Antibody Recognition of HopJ Type III Effector Protein

The target is HopJ type III effector protein from Halopseudomonas formosensis, in the form shown here: MTLTAEQFKSRLGTPQHRFADTLAFIEQHYHYQPSGFHNGPLYNSAEQNQGSCRLLAMAQDLGLDTQQALHCFAEHYQGVLDDPTGSEHANIRTLMQHGLEAVRFDRPPLTRR
The binder is an antibody Fv, with its heavy chain marked H: and its light chain L:, each numbered sequentially from its first residue: VH: QVQLVQSGAEVKKPGSSVKVSCKASGGTFRNYVYSWVRQAPGQGLEWMGWILPMAGRTNYAQKFQGRVIITADESSNTAYMELNSLKSEDTAVYYCAKIIPKITVISNGIDYAIIEIWGQGTMVTVSS VL: DIVLTQTPLSLPVSLGDQASISCRSSQSLLGKDEKNRFHWYLQKPGQSPKLLIYKVSDRASGVPDRFSGSGSGTDFTLKISRVEAEDLGVYFCSQIGKKSQITFGAGTKLELK

Co-folded model of the target and the binder:
Amino acid sequence: MTLTAEQFKSRLGTPQHRFADTLAFIEQHYHYQPSGFHNGPLYNSAEQNQGSCRLLAMAQDLGLDTQQALHCFAEHYQGVLDDPTGSEHANIRTLMQHGLEAVRFDRPPLTRR
Amino acid sequence: QVQLVQSGAEVKKPGSSVKVSCKASGGTFRNYVYSWVRQAPGQGLEWMGWILPMAGRTNYAQKFQGRVIITADESSNTAYMELNSLKSEDTAVYYCAKIIPKITVISNGIDYAIIEIWGQGTMVTVSS
Amino acid sequence: DIVLTQTPLSLPVSLGDQASISCRSSQSLLGKDEKNRFHWYLQKPGQSPKLLIYKVSDRASGVPDRFSGSGSGTDFTLKISRVEAEDLGVYFCSQIGKKSQITFGAGTKLELK
């Protein structure tokens, strides 16, 4: 079943929403091309972290706030909350500190279907 | 200017409890880890535990598990450390500290500078 | 729990001497990204500790280049090429993030002979 943007947003923050569901929503609604991107001070090349690339671009396109974007990472966001002194998932940790408004793309990675 | 200002010195009797406050200013509060570290006279630094305010998540050093409670109040930007069942060996200066990660432009991960902001310390004396 | 063992615990020096302080970790501090989250602090009398060196070898702001750090995994060293009066105090090694914990060594007091 294809989720609408509103149905997708209503799932964010629930334990039923998984990162794979975020990726599936993006695949259903967008054409993707790899892009380099800045997440605050953190740069990612077009060969790095392209799951984050898609997620952050979709989050901006849908007008999500930072907390909603964090919930799109689902279990990976929870892993960061459980280990906030850790270093894995740098894009999640950076998003927590700098916000969705500090994300910039080298080129648009997503186009609506 | 990020600052951490702690509550004043306390004198306590054995068996009682102490609650030390740490008020953060000059930056965001809820999205950073706040750690408590103590130092007995003439001794080294001893980590007690930390809190992430936005999640209410804590982790305690095994030595203090069951005696320490770390909390945060987002409305006042204040972290708290409560130590129960005080003994004379709990006489120490208690520090709060804010963990601020340093992220480099070309890193594939977070390059941490650990604890860049320390409070001034709170002396707690436990004597009969 | 992670244990950091510093040697020596007391280091008497004359001004102008070289100084060397060692710290050994009970477990490797090397992360999956091949970075060691290992740091040095200096505490002068009556003051809070201050960051001196982070990530083994990177000097904090304002720290002169006579301070250098090295090591990897379990064995780390802080060196001072020429001790000055302002360098006296207690040096602590530290790790953050391993097992979601923070650990300090016992400290090394750098003091005049």
Structures and outcomes alike are computed by a structure prediction model, and no experiment has confirmed any of them.

The first mutant carries H:isoleucine 106 to threonine, in CDR-H3. For the binder in complex with the target, this swap is predicted to be an affinity-neutral change, and the starting design remains the current lead. Neither H:Ile106 nor H:Thr106 has a steady contact with the target, which probably explains the small effect. Elsewhere, H:Arg57 trades its salt bridge with target Asp82 for a hydrogen bond to that residue's backbone.

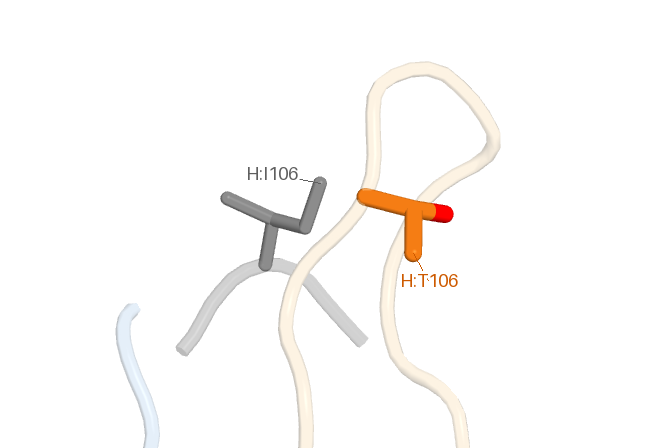
H:isoleucine 106 to threonine, with the old side chain in gray and the new one in orange; no target residue, which would be blue, is close enough to be drawn. Here and below, any dashes link polar atoms that lie close in one sampled model; the text goes by what most predictions agree on, which may be fewer bonds.

The next mutant has H:leucine 52 to arginine, in CDR-H2. Binding to the target is predicted to drop by a wide margin, so the swap is discarded. H:Leu52 rests against target Leu81 and Pro84, whereas the model cannot settle where H:Arg52 goes. A likely reason is that a charged side chain is a poor substitute for a greasy one beside these nonpolar residues.

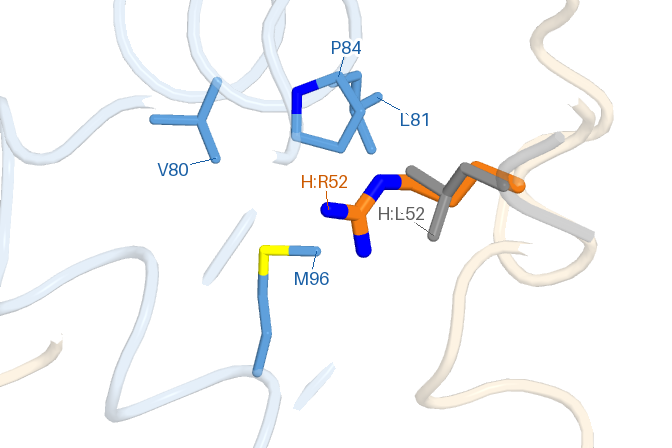
H:leucine 52 to arginine, near target Val80, Leu81, Pro84 and Met96.

Three swaps come together in the third mutant: H:tyrosine 112 to serine, L:arginine 37 to histidine and L:isoleucine 96 to serine. Carrying them, the binder is probably no different from the current lead, which stays as it was. Residue H:112 has no steady target contact before or after. L:Arg37, in CDR-L1, only grazes target Ser87, and L:His37 only grazes Thr85 and Gly86. In CDR-L3, L:Ile96 loses most of its contact with Thr85 on becoming serine. The whole pose shifts, and contacts gained and lost elsewhere may offset one another.

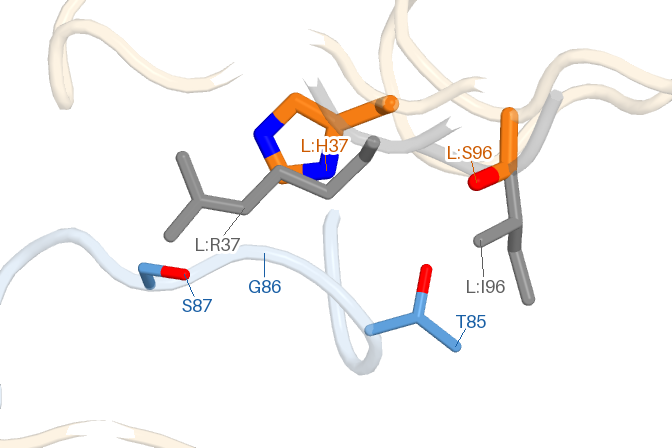
L:arginine 37 to histidine and L:isoleucine 96 to serine, with the old binder laid onto the new pose, near target Thr85, Gly86 and Ser87.

The fourth mutant pairs H:arginine 57 to tyrosine, in CDR-H2, with H:isoleucine 103 to glycine, in CDR-H3. Expected effect on affinity: strongly detrimental. Neither swap is kept. H:Tyr57 hydrogen-bonds to target Gln78 and Asp82 but cannot replace the salt bridge H:Arg57 makes with Asp82. H:Gly103 gives up the contacts of H:Ile103 with Pro41, Leu42 and Thr94. Lost charge pairing and lost greasy surface could both contribute, in shares that this pair cannot reveal.

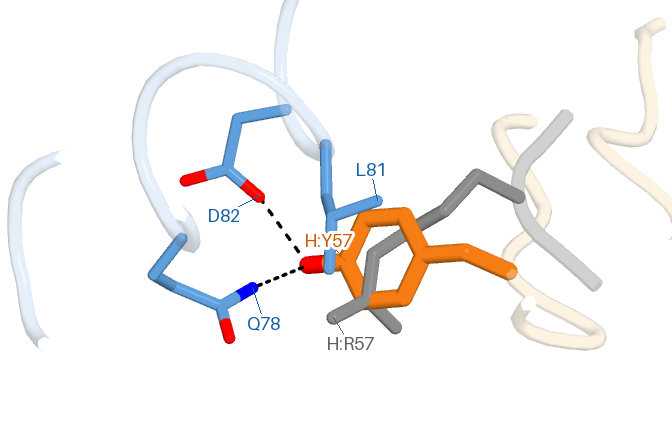
H:arginine 57 to tyrosine, near target Gln78, Leu81 and Asp82.

The fifth mutant changes H:asparagine 31 to tryptophan, in CDR-H1. Its predicted interaction with the target is weaker than that of the current lead, which stands. H:Asn31 hydrogen-bonds to the backbone of target Met96; H:Trp31 instead lies against Leu70 and Met96. The added contact does not explain a loss, though the sheer size of tryptophan may suit this spot poorly.

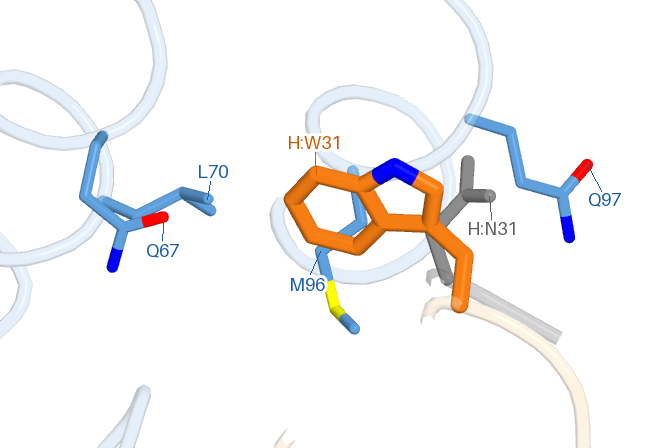
H:asparagine 31 to tryptophan, near target Gln67, Leu70, Met96 and Gln97.

Next come H:tyrosine 32 to isoleucine, in CDR-H1, and H:tryptophan 50 to glutamine, in CDR-H2. For the binder in complex with the target, the pair is predicted to be a strongly affinity-reducing change, and the lead is retained. H:Tyr32 sits against target Gln97 and H:Trp50 against Pro84 and Thr85; both replacements keep only marginal contact. Loss of broad aromatic surface is a plausible cause, but the two swaps are not separated.

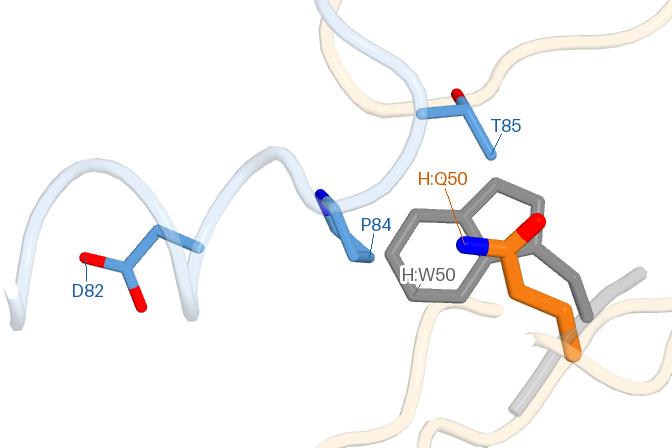
H:tryptophan 50 to glutamine, near target Asp82, Pro84 and Thr85.

The seventh mutant has L:aspartate 33 to lysine, in CDR-L1. Binding to the target is predicted to rise, and L:Lys33 joins the current lead. L:Asp33 has no steady target contact, and L:Lys33 merely grazes Ser87. Replacing a negative charge with a positive one probably suits a region containing target Asp82, Asp83 and Glu88. H:Arg57 also gains a hydrogen bond to Gln78, and H:Met54 now meets Met96.

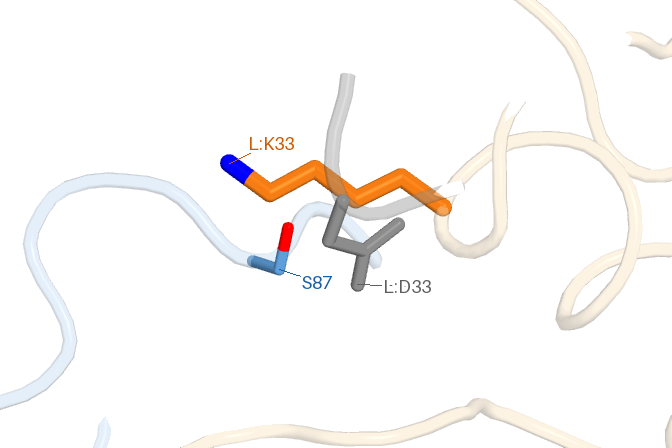
L:aspartate 33 to lysine, with the old binder laid onto the new pose, near target Ser87.

On this new lead, the eighth mutant combines H:methionine 54 to serine, H:arginine 57 to tyrosine and L:serine 100 to tryptophan. Carrying them, the binder is probably far weaker than the current lead, which is unchanged. H:Ser54 loses the contact with target Met96. H:Tyr57 hydrogen-bonds to Asp82 but loses the salt bridge there and the bond to Gln78. L:Ser100, in CDR-L3, makes several hydrogen bonds to Asp83 and Thr85, while L:Trp100 keeps only packing against Thr85. Polar bonding is probably part of what is lost, but the pose shifts and no single swap can be blamed.

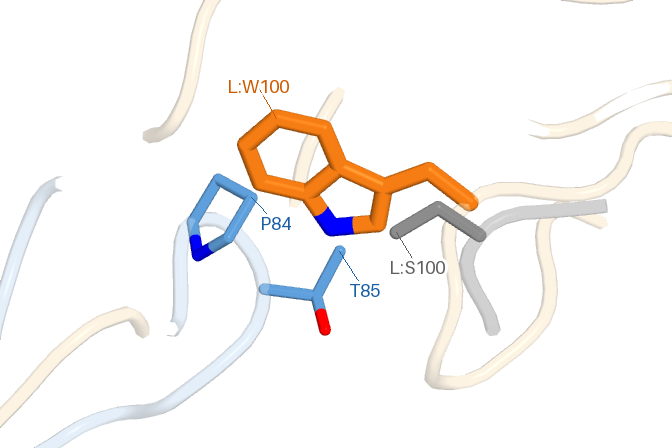
L:serine 100 to tryptophan, with the old binder laid onto the new pose, near target Pro84 and Thr85.

The ninth mutant brings H:asparagine 31 to serine, H:proline 101 to glutamine and L:lysine 99 to arginine. Expected effect on affinity: beneficial. All three enter the current lead. H:Ser31 gives up hydrogen bonds to the backbone of target Met96 and Gln97. In CDR-H3, H:Gln101 gains side-chain hydrogen bonds to the backbone of Thr85 and Gly86, plus one from its own backbone to Gln97. L:Arg99, in CDR-L3, grazes Asp82 and Asp83 just as lysine does. The new polar contacts of H:Gln101 may outweigh those lost at H:31, though the trio is untested apart.

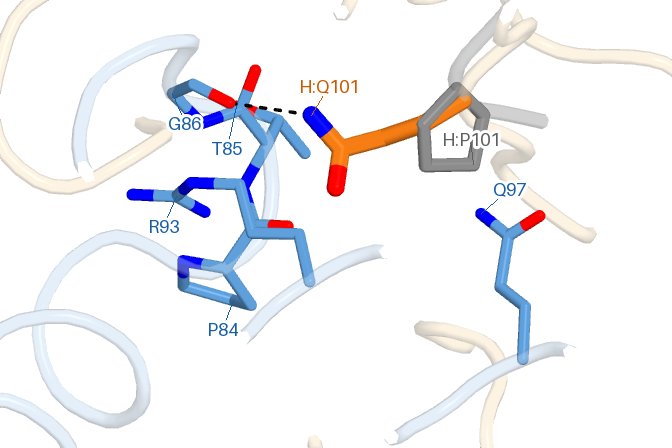
H:proline 101 to glutamine, near target Pro84, Thr85, Gly86, Arg93 and Gln97.

The tenth mutant carries H:tyrosine 32 to histidine, H:leucine 52 to phenylalanine and L:arginine 99 to serine. Its predicted interaction with the target is much weaker than that of the current lead, so none is adopted. H:His32 loses a light touch on target Gln97. H:Phe52 actually gains contact with Leu81, Pro84 and Met96, and L:Ser99 grazes the same aspartates as before. The local contacts do not explain the size of the fall; losses elsewhere, including the backbone bond from H:Gln101 to Gln97, may contribute.

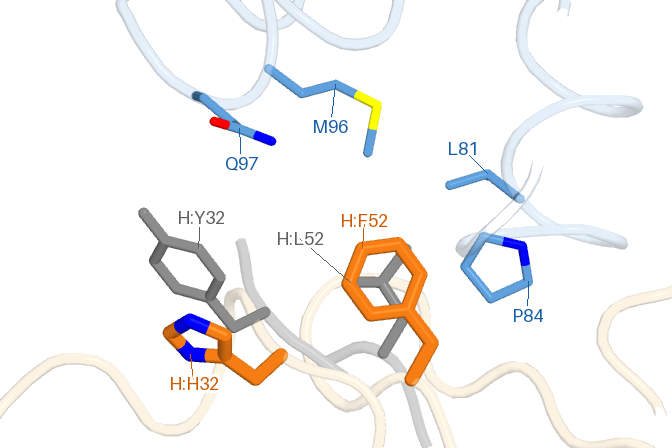
H:leucine 52 to phenylalanine and H:tyrosine 32 to histidine, near target Leu81, Pro84, Met96 and Gln97.

The eleventh mutant joins H:alanine 55 to valine, H:arginine 57 to tyrosine and H:valine 105 to phenylalanine. For the binder in complex with the target, the set is predicted to be a strongly affinity-reducing change, and the lead holds. H:Val55 still meets target Leu81, and H:Phe105 shifts a slight contact from Pro41 to Tyr43. H:Tyr57 keeps a hydrogen bond to Gln78 but not the salt bridge with Asp82. That lost charge pair is a reasonable suspect, not an isolated cause.

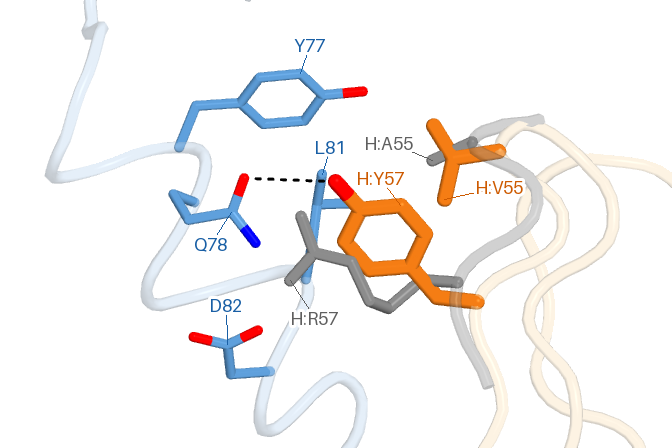
H:arginine 57 to tyrosine and H:alanine 55 to valine, near target Tyr77, Gln78, Leu81 and Asp82.

The twelfth mutant has only H:methionine 54 to phenylalanine. Binding to the target is predicted to drop sharply, and methionine stays. H:Met54 leans on target Met96; H:Phe54 turns to Gln67, Leu70 and Tyr77. Contact is exchanged rather than simply lost, so the contacts do not explain the result, though a rigid ring may fit less well than a flexible chain.

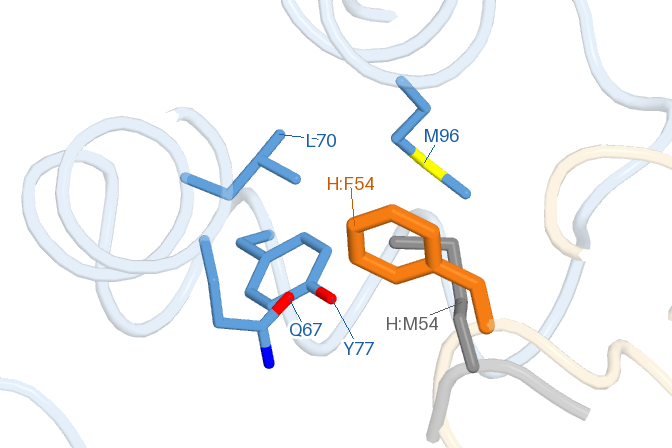
H:methionine 54 to phenylalanine, near target Gln67, Leu70, Tyr77 and Met96.

The thirteenth mutant pairs H:valine 105 to serine with H:alanine 113 to serine, both in CDR-H3. Carrying them, the binder is probably no different from the current lead, and neither is taken up. H:Ser105 touches target Pro41, Leu42 and Tyr43 only lightly. H:Ser113 gains a hydrogen bond to the backbone of Thr85, but H:Asn108 loses one to the backbone of Tyr43, a possible offset.

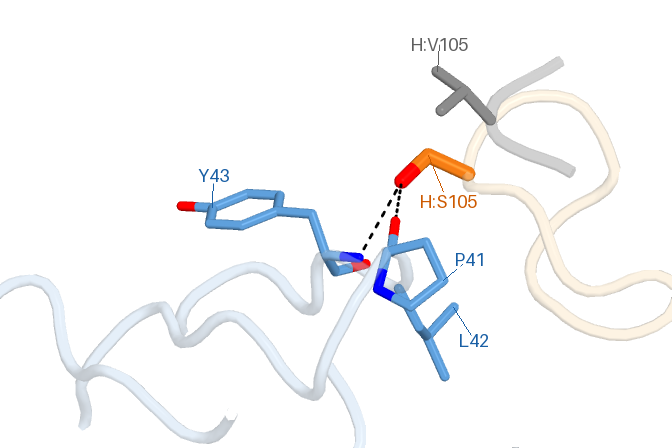
H:valine 105 to serine, near target Pro41, Leu42 and Tyr43.

The fourteenth mutant holds H:tryptophan 50 to isoleucine, H:isoleucine 99 to tyrosine and L:arginine 37 to asparagine. Expected effect on affinity: strongly detrimental. The lead is kept. H:Ile50 loses contact with target Asp82 and Pro84, and L:Asn37 loses the hydrogen bonds and packing that L:Arg37 now has at Thr85. H:Tyr99, in CDR-H3, gains contact with Thr85. The two smaller side chains probably leave too much unfilled, but their shares are unknown.

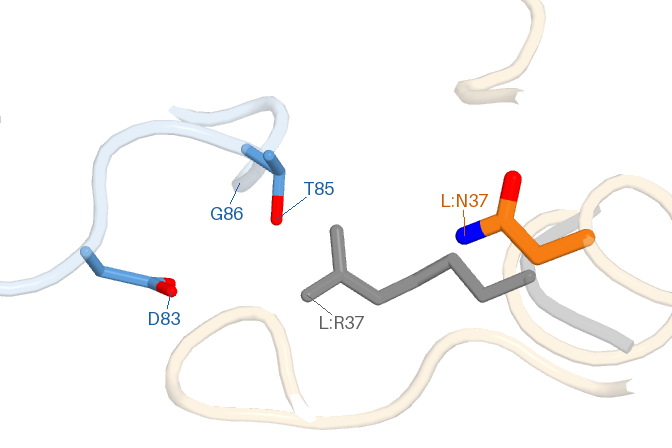
L:arginine 37 to asparagine, near target Asp83, Thr85 and Gly86.

The fifteenth mutant has H:tyrosine 32 to glutamate and L:arginine 37 to histidine. Its predicted interaction with the target is weaker than that of the current lead, which remains. H:Glu32 loses the light touch on target Gln97, and L:His37 keeps just one of the contacts arginine makes with Thr85, a hydrogen bond to its backbone. Reduced contact at both positions may be the reason.

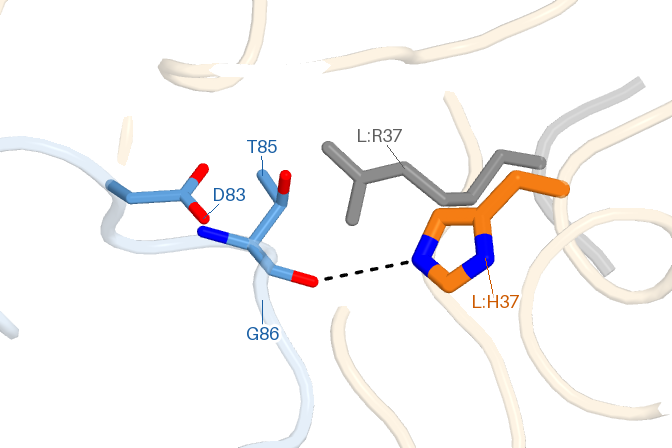
L:arginine 37 to histidine, near target Asp83, Thr85 and Gly86.

The sixteenth mutant combines H:alanine 113 to serine with H:isoleucine 114 to alanine, both in CDR-H3. For the binder in complex with the target, the pair is predicted to be an affinity-enhancing change, and both swaps are carried forward. H:Ser113 again hydrogen-bonds to the backbone of target Thr85, while residue H:114 has no steady target contact before or after. Since the same bond came with no net predicted gain beside H:Ser105, it cannot be the whole explanation. H:Ile103 also gains contact with Arg93, and H:Val105 with Pro41.

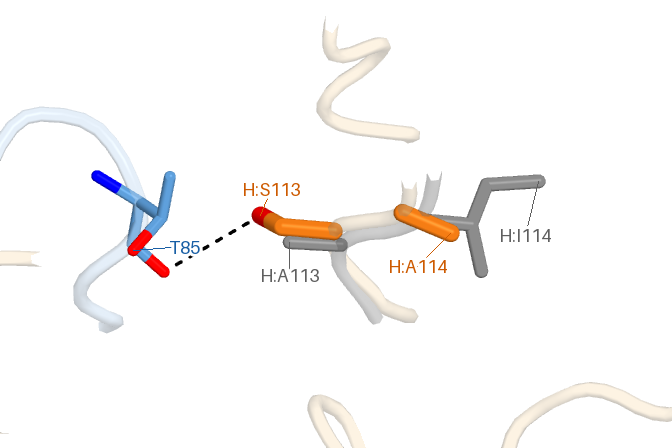
H:alanine 113 to serine and H:isoleucine 114 to alanine, near target Thr85.

This last mutant is the overall best, predicted to bind far more strongly than the starting design. It carries L:Lys33, H:Ser31, H:Gln101, L:Arg99, H:Ser113 and H:Ala114, and its sequence is: VH: QVQLVQSGAEVKKPGSSVKVSCKASGGTFRSYVYSWVRQAPGQGLEWMGWILPMAGRTNYAQKFQGRVIITADESSNTAYMELNSLKSEDTAVYYCAKIIQKITVISNGIDYSAIEIWGQGTMVTVSS VL: DIVLTQTPLSLPVSLGDQASISCRSSQSLLGKKEKNRFHWYLQKPGQSPKLLIYKVSDRASGVPDRFSGSGSGTDFTLKISRVEAEDLGVYFCSQIGKRSQITFGAGTKLELK

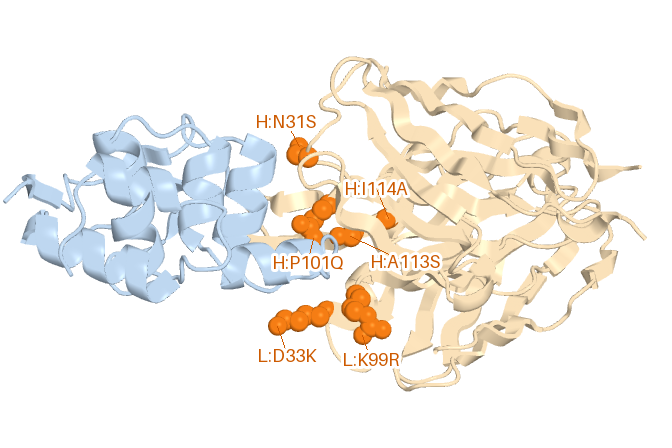
The whole final complex, with the target in pale blue, the binder in pale orange and the side chains that differ from the start as orange spheres.

Taken together, the predictions favor a binder that meets this target with a greasy core and a charged, polar rim. H:Leu52 and H:Met54 should stay flexible and nonpolar: arginine at 52 and phenylalanine at 54 are each predicted to cost much affinity on their own. H:Trp50 against target Pro84, and H:Ile103 against Pro41, Leu42 and Thr94, look worth keeping, though their replacements were tried only in company. H:Tyr32 looks similar, since isoleucine, histidine and glutamate all appear in sets predicted to be weaker.

Around target Asp82, Asp83 and Glu88, positive charge is favored. H:Arg57 pairs with Asp82, and tyrosine there accompanies a large predicted loss every time, never alone. L:Lys33 is the clearest single predicted gain, and in the final model it pairs with Glu88. L:Arg37 pairs with Asp83, but its value is less certain, as histidine appears in one set predicted to be neutral and one predicted to be weaker. Near Thr85 and Gly86, side chains that can hydrogen-bond look useful: H:Gln101, H:Ser113 and L:Ser100. What to avoid is charge within the greasy core, tryptophan at H:31, and the assumption that more contact means a better predicted affinity.